# Shaping a nanobody against a MoaD/ThiS family protein

Our target was a MoaD/ThiS family protein from Chloroflexota. The site lay where an exposed strand ran beside a helix, offering backbone hydrogen bonds, a hydrophobic patch and several charged side chains.

Here is the target: MKIEVNLVAAYKLIAQKGRLTLELPEKSSVHDVIKAVVKTAPALKSHWLEKDGSPSQQLHPFLNGDDVSTLSEGLNTCLETGDSLEFIPPLSGG

And the starting nanobody: DVQLVESGGGLVQPGGSLRLSCAASGRPISNLVVGWFRQAPGKEREFVVAIDRRGRTYDAVSLEGRFTISRDNAKNTVYLQINSLRPEDTAVYYCASYEQDPDDDYVVLDVMVYWGQGTLVTVSS

This is the structural model for those sequences.
């Protein structure tokens, strides 16, 4: 399934790329995308992951415009082909 | 490190078929994601189809069913079979690749490292 990833502002600069197109297995989650993007752009690792490899609590992906933290499954939300994930740095530094 | 050479392009009539080849050297294609991209005149380059290390294939949804990727590891060559050719398929077709981590179960289309020079496919009556 095809997923668009948009990296905004500081994340775009850190990754040196503002958009990634991924082909993932069916039923892949938002968390799976986070891992794939960090592997693709390792400079994001210290910004997106805790030392144990878990996603930072300050990371707020938007799935088709909706804050993933407001979804019942959170980062475990399964994706569908054509979904768009947007990663926007916090405005207040967090 | 990896060199890719496309061949098999040419002039074909609508409804015809064509098989493009992408011969790789430098590294085994069994370690690569290999994809086909195309660029029509005046348009941005677009993804067509890819094959990963495990032989899984990934198709652009808009081109579904007419484009088939395959590979021959012994010849270190990837193929693109194009069926039911249409005038809008007129484009330069590029083979591109990147080295895939053996544990990855995904493909990233925007990070191709090695590119061929392209082969022109022209579909006209």
């Amino acid at each position: 399934m095809k997923i668009e990833v948009n990296l905004v502002a500081a994340y775009k600069l850190i990754a040196q790329k503002g958009r990634l197109t991924l082909e993932l297995p069916e039923k892949s989650s938002v968390h799976d995308v986070i891992k794939a993007v960090v592997k693709t752009a390792p400079a994001l690792k210290s910004h997106w992951l805790e030392k144990d490899g878990s996603p930072s609590q300050q990371l707020h992906p938007f799935l088709n415009g909706d804050d993933v933290s407001t979804l019942s499954e959170g980062l475990n939300t399964c994706l569908e082909t054509g979904d768009s994930l947007e990663f926007i740095p916090p405005l207040s530094g967090g | 490190d990896v060199q890719l050479v496309e061949s098999g392009g040419g002039l074909v009539q609508p409804g015809g078929s064509l098989r493009l080849s992408c011969a790789a050297s430098g590294r085994p294609i069994s370690n690569l994601v290999v994809g086909w991209f195309r660029q029509a005149p005046g348009k941005e380059r677009e993804f067509v189809v890819a094959i990963d290390r495990r032989g899984r294939t990934y198709d652009a949804v808009s081109l579904e069913g007419r484009f088939t990727i395959s590979r021959d590891n012994a010849k270190n060559t990837v193929y693109l079979q194009i069926n039911s050719l249409r005038p809008e398929d007129t484009a330069v077709y590029y083979c591109a690749s990147y080295e895939q981590d053996p544990d990855d179960d995904y493909v990233v289309l925007d990070v191709m490292v090695y590119w061929g020079q392209g082969t022109l496919v022209t579909v006209s009556s």

All the structures and outcomes here came from computer predictions of the interface, with nothing measured experimentally. Residues are numbered sequentially along each chain, without an antibody numbering scheme.

At the start, the binder's CDR3 loop paired its backbone with target Thr21 and Glu23 and reached across to Ala36 and Lys39 on the target helix. Each step changed the working design, meaning the best nanobody so far.

## 1. Tyr58Arg, Asp104Tyr and Leu109Val

Binder Tyr58, in CDR2, rested against target Glu23. In CDR3, Asp104 formed a salt bridge with target Lys39, while Leu109 touched target Thr21 and Glu23 and shared a backbone hydrogen bond with Thr21.

With all three changed, predicted binding was far weaker, and we kept the starting design. No reliable pose emerged. Losing the salt bridge may have mattered, but the changes could not be judged separately.

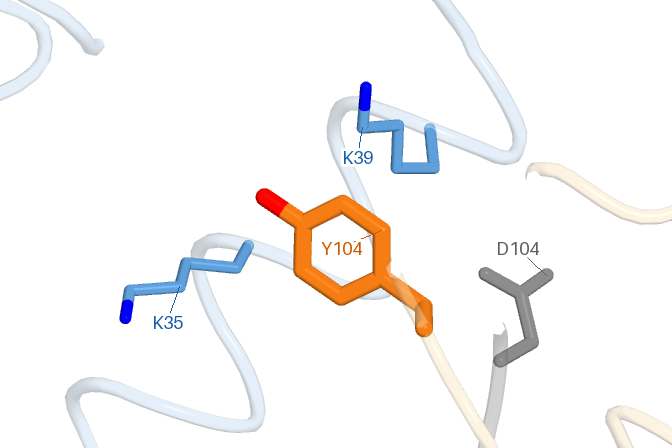
Asp104Tyr is shown with the old side chain in gray, the new one in orange, and target Lys35 and Lys39 in blue. Only one of the repeated predictions is pictured each time, with dashes for its possible hydrogen bonds; the text counts only contacts that most of the models share.

## 2. Tyr58Phe

This change removed only the hydroxyl from the binder ring lying against target Glu23.

Predicted binding was about the same, so the tyrosine stayed. Phenylalanine still met Glu23, although binder Leu109 lost its contact with that residue. The ring apparently did the job without a hydroxyl.

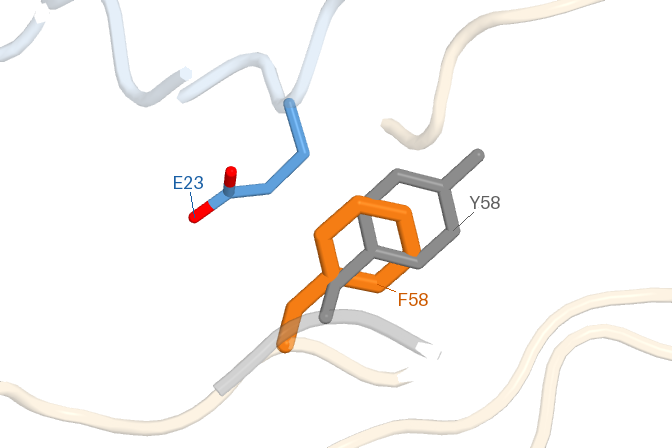
Tyr58Phe appears beside target Glu23.

## 3. Arg56Ser, Gln100Glu and Leu109Glu

Binder Arg56 and Gln100 had no consistent contact with the target, whereas Leu109 lay along the target strand at Thr21 and Glu23.

The combination was expected to hurt badly and was dropped. The binder could no longer be placed with confidence. Each change made it more negative, perhaps a poor match for a site containing Glu23.

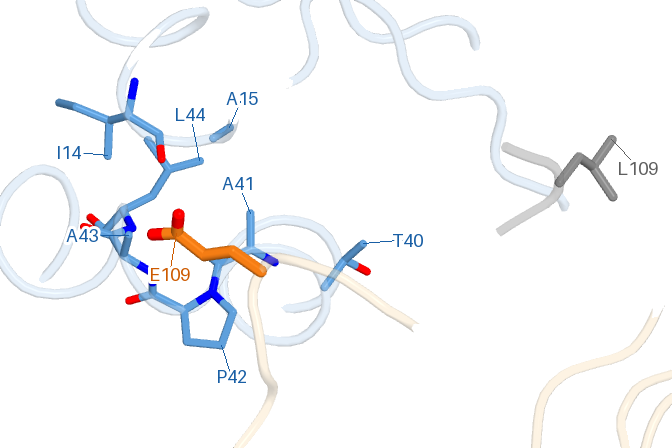
Leu109Glu, with the variant laid onto the earlier pose, is drawn with target residues including Ile14, Thr40 and Leu44.

## 4. Asp110Lys

Binder Asp110 touched target Lys17, Leu20 and Thr21. It hydrogen-bonded to both the backbone and side chain of Thr21, and its own backbone bonded to Lys17.

Reversing its charge left predicted binding much weaker, with no dependable pose, so aspartate remained. Lysine's charged amine cannot accept hydrogen bonds as a carboxylate does, and target Lys17 may also have repelled it.

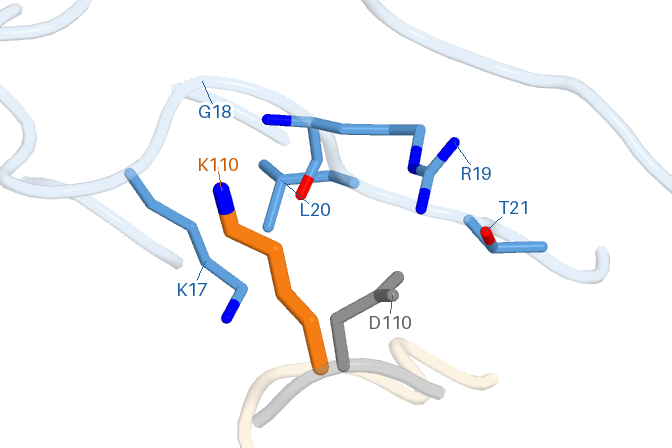
Asp110Lys is overlaid on the earlier pose, alongside target Lys17 through Thr21.

## 5. Tyr58Phe, Asp110Glu and Val111Leu

Going in, binder Tyr58 leaned on target Glu23, Asp110 held target Thr21, and Val111 only grazed target Leu20 and Thr40.

Predicted binding grew stronger, and this became the working design. Phe58 touched target Glu23 and Leu24, Glu110 kept the bonds to Thr21 while losing Lys17, and Leu111 settled against Thr40. Elsewhere, binder Phe47 gained contact with target Glu23 and binder Val108 with target Leu22, while Leu109 lost Glu23. Longer side chains at 110 and 111 may have fitted better, though no single change could take the credit.

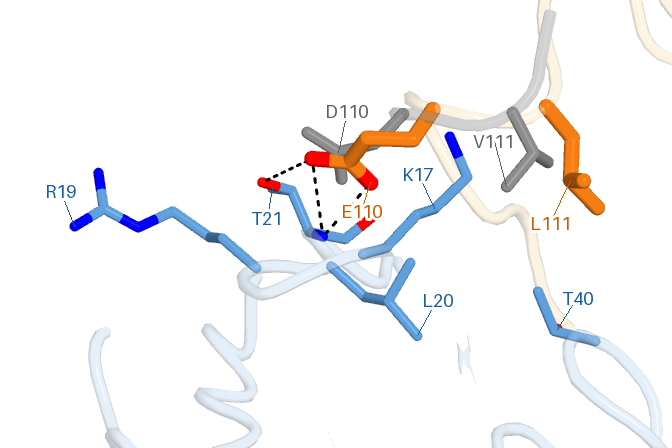
Asp110Glu and Val111Leu are shown with target Lys17, Arg19, Leu20, Thr21 and Thr40.

## 6. Val108Asp

Binder Val108 sat in the paired stretch of CDR3, against target Leu20 and Leu22.

Aspartate there was expected to hurt severely, and we kept valine. The variant had no trustworthy pose. The likely reason was the cost of taking a charge out of water and pressing it against leucines.

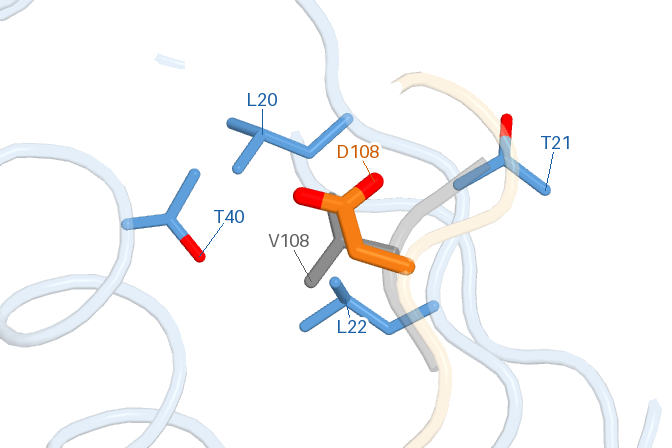
Val108Asp is drawn with target Leu20, Thr21, Leu22 and Thr40.

## 7. Asp52Asn, Phe58Tyr and Leu111Val

Binder Asp52, in CDR2, had no lasting target contact. Phe58 touched target Glu23 and Leu24, and Leu111 touched target Thr40; these two returned to their starting residues.

Predicted binding hardly moved, and the working design stood. Tyr58 kept the ring's contacts, Asn52 gained none, and Val111 merely brushed target Lys17 and Thr40. The backbone of binder Glu110 picked up a hydrogen bond to Lys17. This hinted that Glu110 mattered most in step 5, although Asp52Asn clouded the comparison.

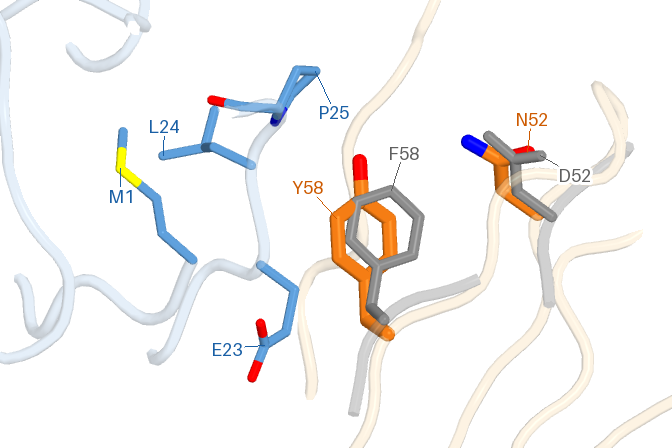
Phe58Tyr and Asp52Asn appear with target Met1, Glu23, Leu24 and Pro25.

## 8. Phe58Tyr, Val107Glu and Met112Glu

Binder Phe58 lay against target Glu23 and Leu24, Val107 paired its backbone with Glu23, and Met112 had no regular partner on the target.

These changes weakened predicted binding and were set aside. The binder adopted a different pose, with Tyr58 against target Ala9, Ala10, Pro89 and Leu91 and its backbone bonded to Ser92. Glu107 only skimmed target Lys12. Perhaps the added negative charge disfavored the original pairing beside Glu23.

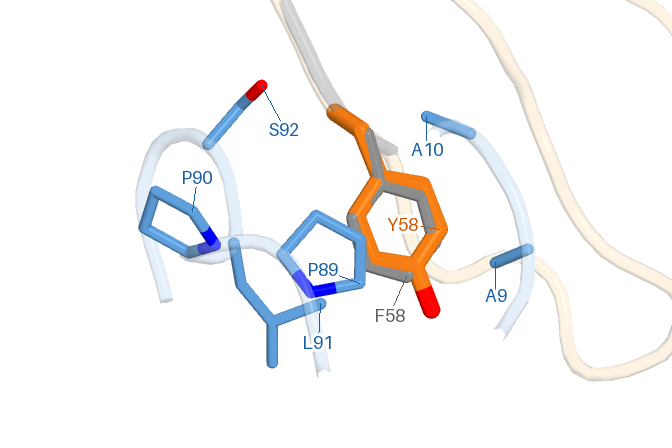
Phe58Tyr, with the old binder laid onto the new pose, is shown with target Ala9, Ala10 and Pro89 through Ser92.

## 9. Asp105Val

Binder Asp105, in CDR3, rested against target Pro25 and formed no salt bridge to the target.

With valine, predicted binding was far weaker, so aspartate stayed. Valine still touched Pro25, which left the loss unexplained by contacts. Aspartate may have supported the loop's shape, as it often does in turns.

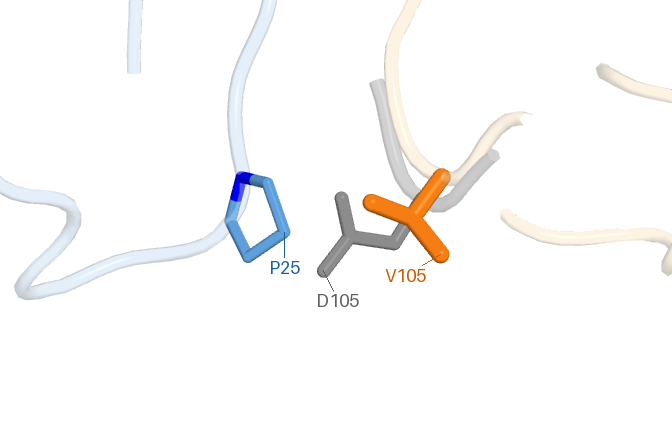
Asp105Val appears next to target Pro25.

## 10. Leu109Glu

Now this change came alone. In the working design, binder Leu109 touched target Thr21 and shared a backbone hydrogen bond with it.

Glutamate was expected to hurt and was not kept. It preserved both interactions, and both it and binder Val107 gained packing against target Glu23. But that put two negative charges close together, and repulsion probably outweighed the added contact.

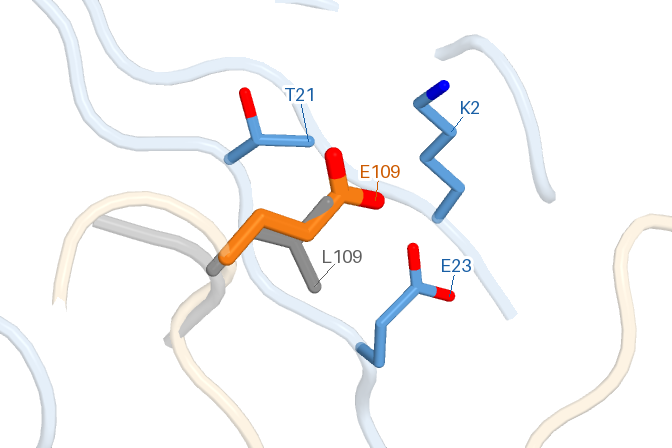
Leu109Glu is drawn with target Lys2, Thr21 and Glu23.

## 11. Glu110Leu

Binder Glu110 lay against target Leu20 and Thr21, hydrogen-bonding to the threonine's backbone and side chain.

Leucine made predicted binding much weaker, and glutamate remained. No convincing pose was found. Like lysine in step 4, leucine lacked a side-chain acceptor, suggesting that this position depended on its hydrogen bonds to Thr21.

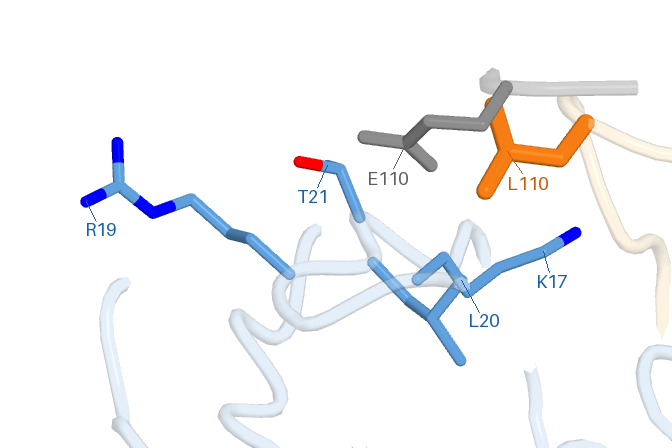
Glu110Leu is shown with target Lys17, Arg19, Leu20 and Thr21.

## 12. Phe58Tyr, Asp101Val and Tyr106Asp

Binder Phe58 touched target Glu23 and Leu24. In CDR3, Asp101 formed a salt bridge with target Lys39, and Tyr106 covered target Leu24 and Ala36.

Together, the changes were expected to hurt greatly, and we left them behind. The pose became uncertain. Since position 58 had tolerated either ring, the likelier causes were the lost salt bridge and a new charge on a hydrophobic patch.

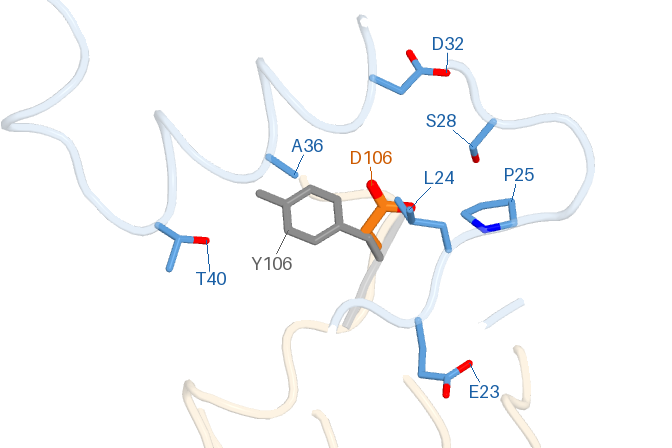
Tyr106Asp, overlaid on the earlier pose, appears with target residues including Leu24, Asp32 and Ala36.

## 13. Tyr106Trp

Here a larger aromatic replaced the binder tyrosine that spanned target Leu24 and Ala36.

Predicted binding weakened sharply, so tyrosine stayed. Tryptophan kept both contacts and also reached target Lys39, so the contacts alone offered no explanation. Its bulk may have fitted poorly between strand and helix.

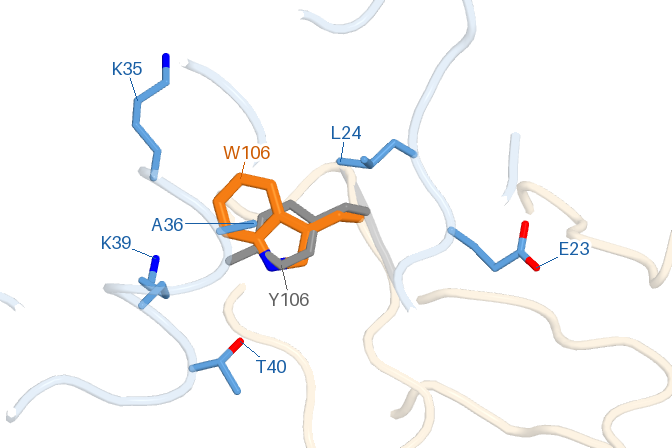
Tyr106Trp is drawn with target residues including Leu24, Ala36 and Lys39.

## 14. Asp101Val, Asp104Asn and Val107Ala

Binder Asp101 and Asp104 both formed salt bridges with target Lys39, while Val107 bonded through its backbone to target Glu23.

The result was far weaker predicted binding, and the working design was unchanged. There was no reliable pose to inspect. Neutralizing both of the lysine's partners was a plausible cause, though alanine might also have loosened the strand pairing.

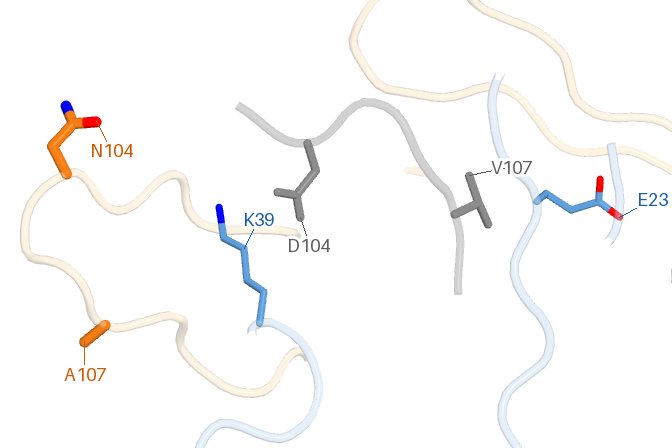
Val107Ala and Asp104Asn are overlaid on the earlier pose, with target Glu23 and Lys39.

## 15. Asp101Asn, Asp103Arg and Asp104Pro

These binder aspartates clustered near target Lys39, with Asp101 and Asp104 bridging to it and Asp103 just within reach.

Replacing them was expected to hurt heavily, and all three stayed. The binder found no settled position. As in step 14, lost charge pairing probably contributed, while arginine could have added repulsion and proline could have distorted the loop.

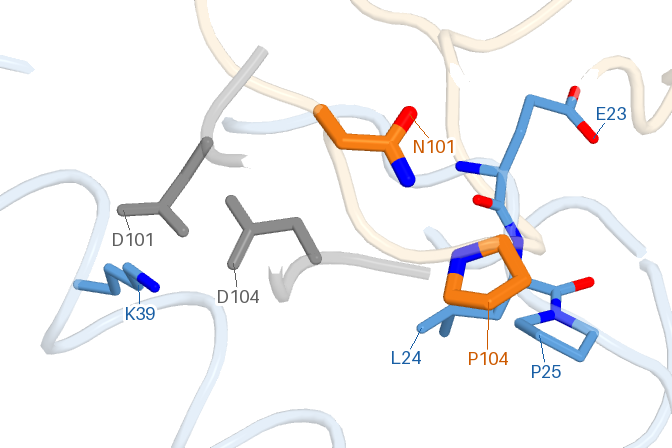
Asp101Asn and Asp104Pro, laid onto the earlier pose, appear with target Glu23, Leu24, Pro25 and Lys39.

## 16. Asp52Ser

Binder Asp52 had no steady partner on the target, and serine made that CDR2 position smaller and neutral.

The change was expected to help, and it entered the working design. Ser52 made no consistent target contact either, but binder Phe58 gained target Pro25 as Asp105 lost it. The effect was presumably indirect, perhaps an adjustment of CDR2. Neutral asparagine had brought no gain in step 7's combination, so charge may not have been the whole story.

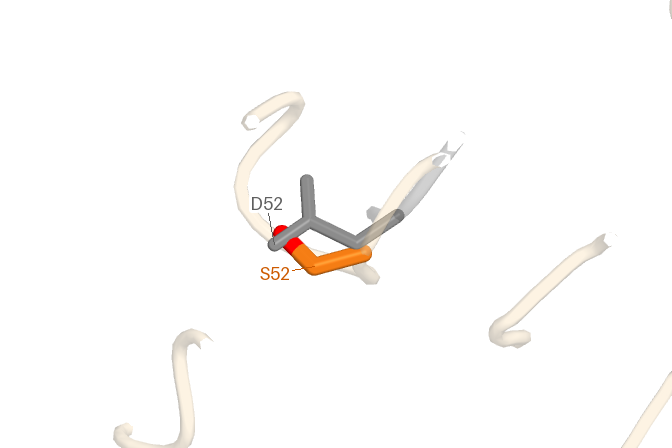
Asp52Ser is shown with no target residue close enough to draw.

## What this target wants from a binder

The best design came from step 16 and carried Asp52Ser, Tyr58Phe, Asp110Glu and Val111Leu. Its predicted binding was far stronger than at the start, with a confidently modelled interface.

Its sequence was: DVQLVESGGGLVQPGGSLRLSCAASGRPISNLVVGWFRQAPGKEREFVVAISRRGRTFDAVSLEGRFTISRDNAKNTVYLQINSLRPEDTAVYYCASYEQDPDDDYVVLELMVYWGQGTLVTVSS

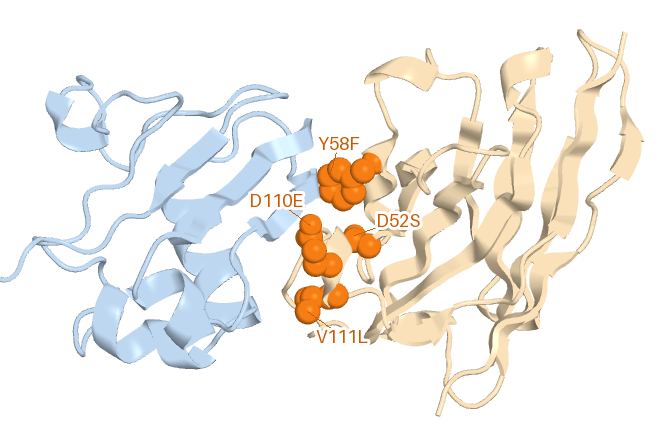
The whole final complex shows the target in pale blue, the binder in pale orange, and side chains that differ from the start as orange spheres.

So what should you take away? The predictions favored a CDR3 paired with the target strand, through the backbones of binder 107 and 109 at target Glu23 and Thr21. They favored a carboxylate at binder 110 for target Thr21, and aspartates at 101 and 104 for target Lys39, although those two were only changed in combinations.

For packing, they favored binder Val108 against target Leu22, Tyr106 across target Leu24 and Ala36, and an aromatic ring at 58 along target Glu23 to Pro25. Binder Phe47, Arg56 and Leu111 completed the interface at target Glu23, Pro25 and Thr40, respectively.

The predictions argued against acids at binder 108 or 109, lysine or leucine at 110, and tryptophan at 106. They also preferred serine at 52 and aspartate at 105, suggesting that the residues shaping a loop deserve attention alongside those gripping the target.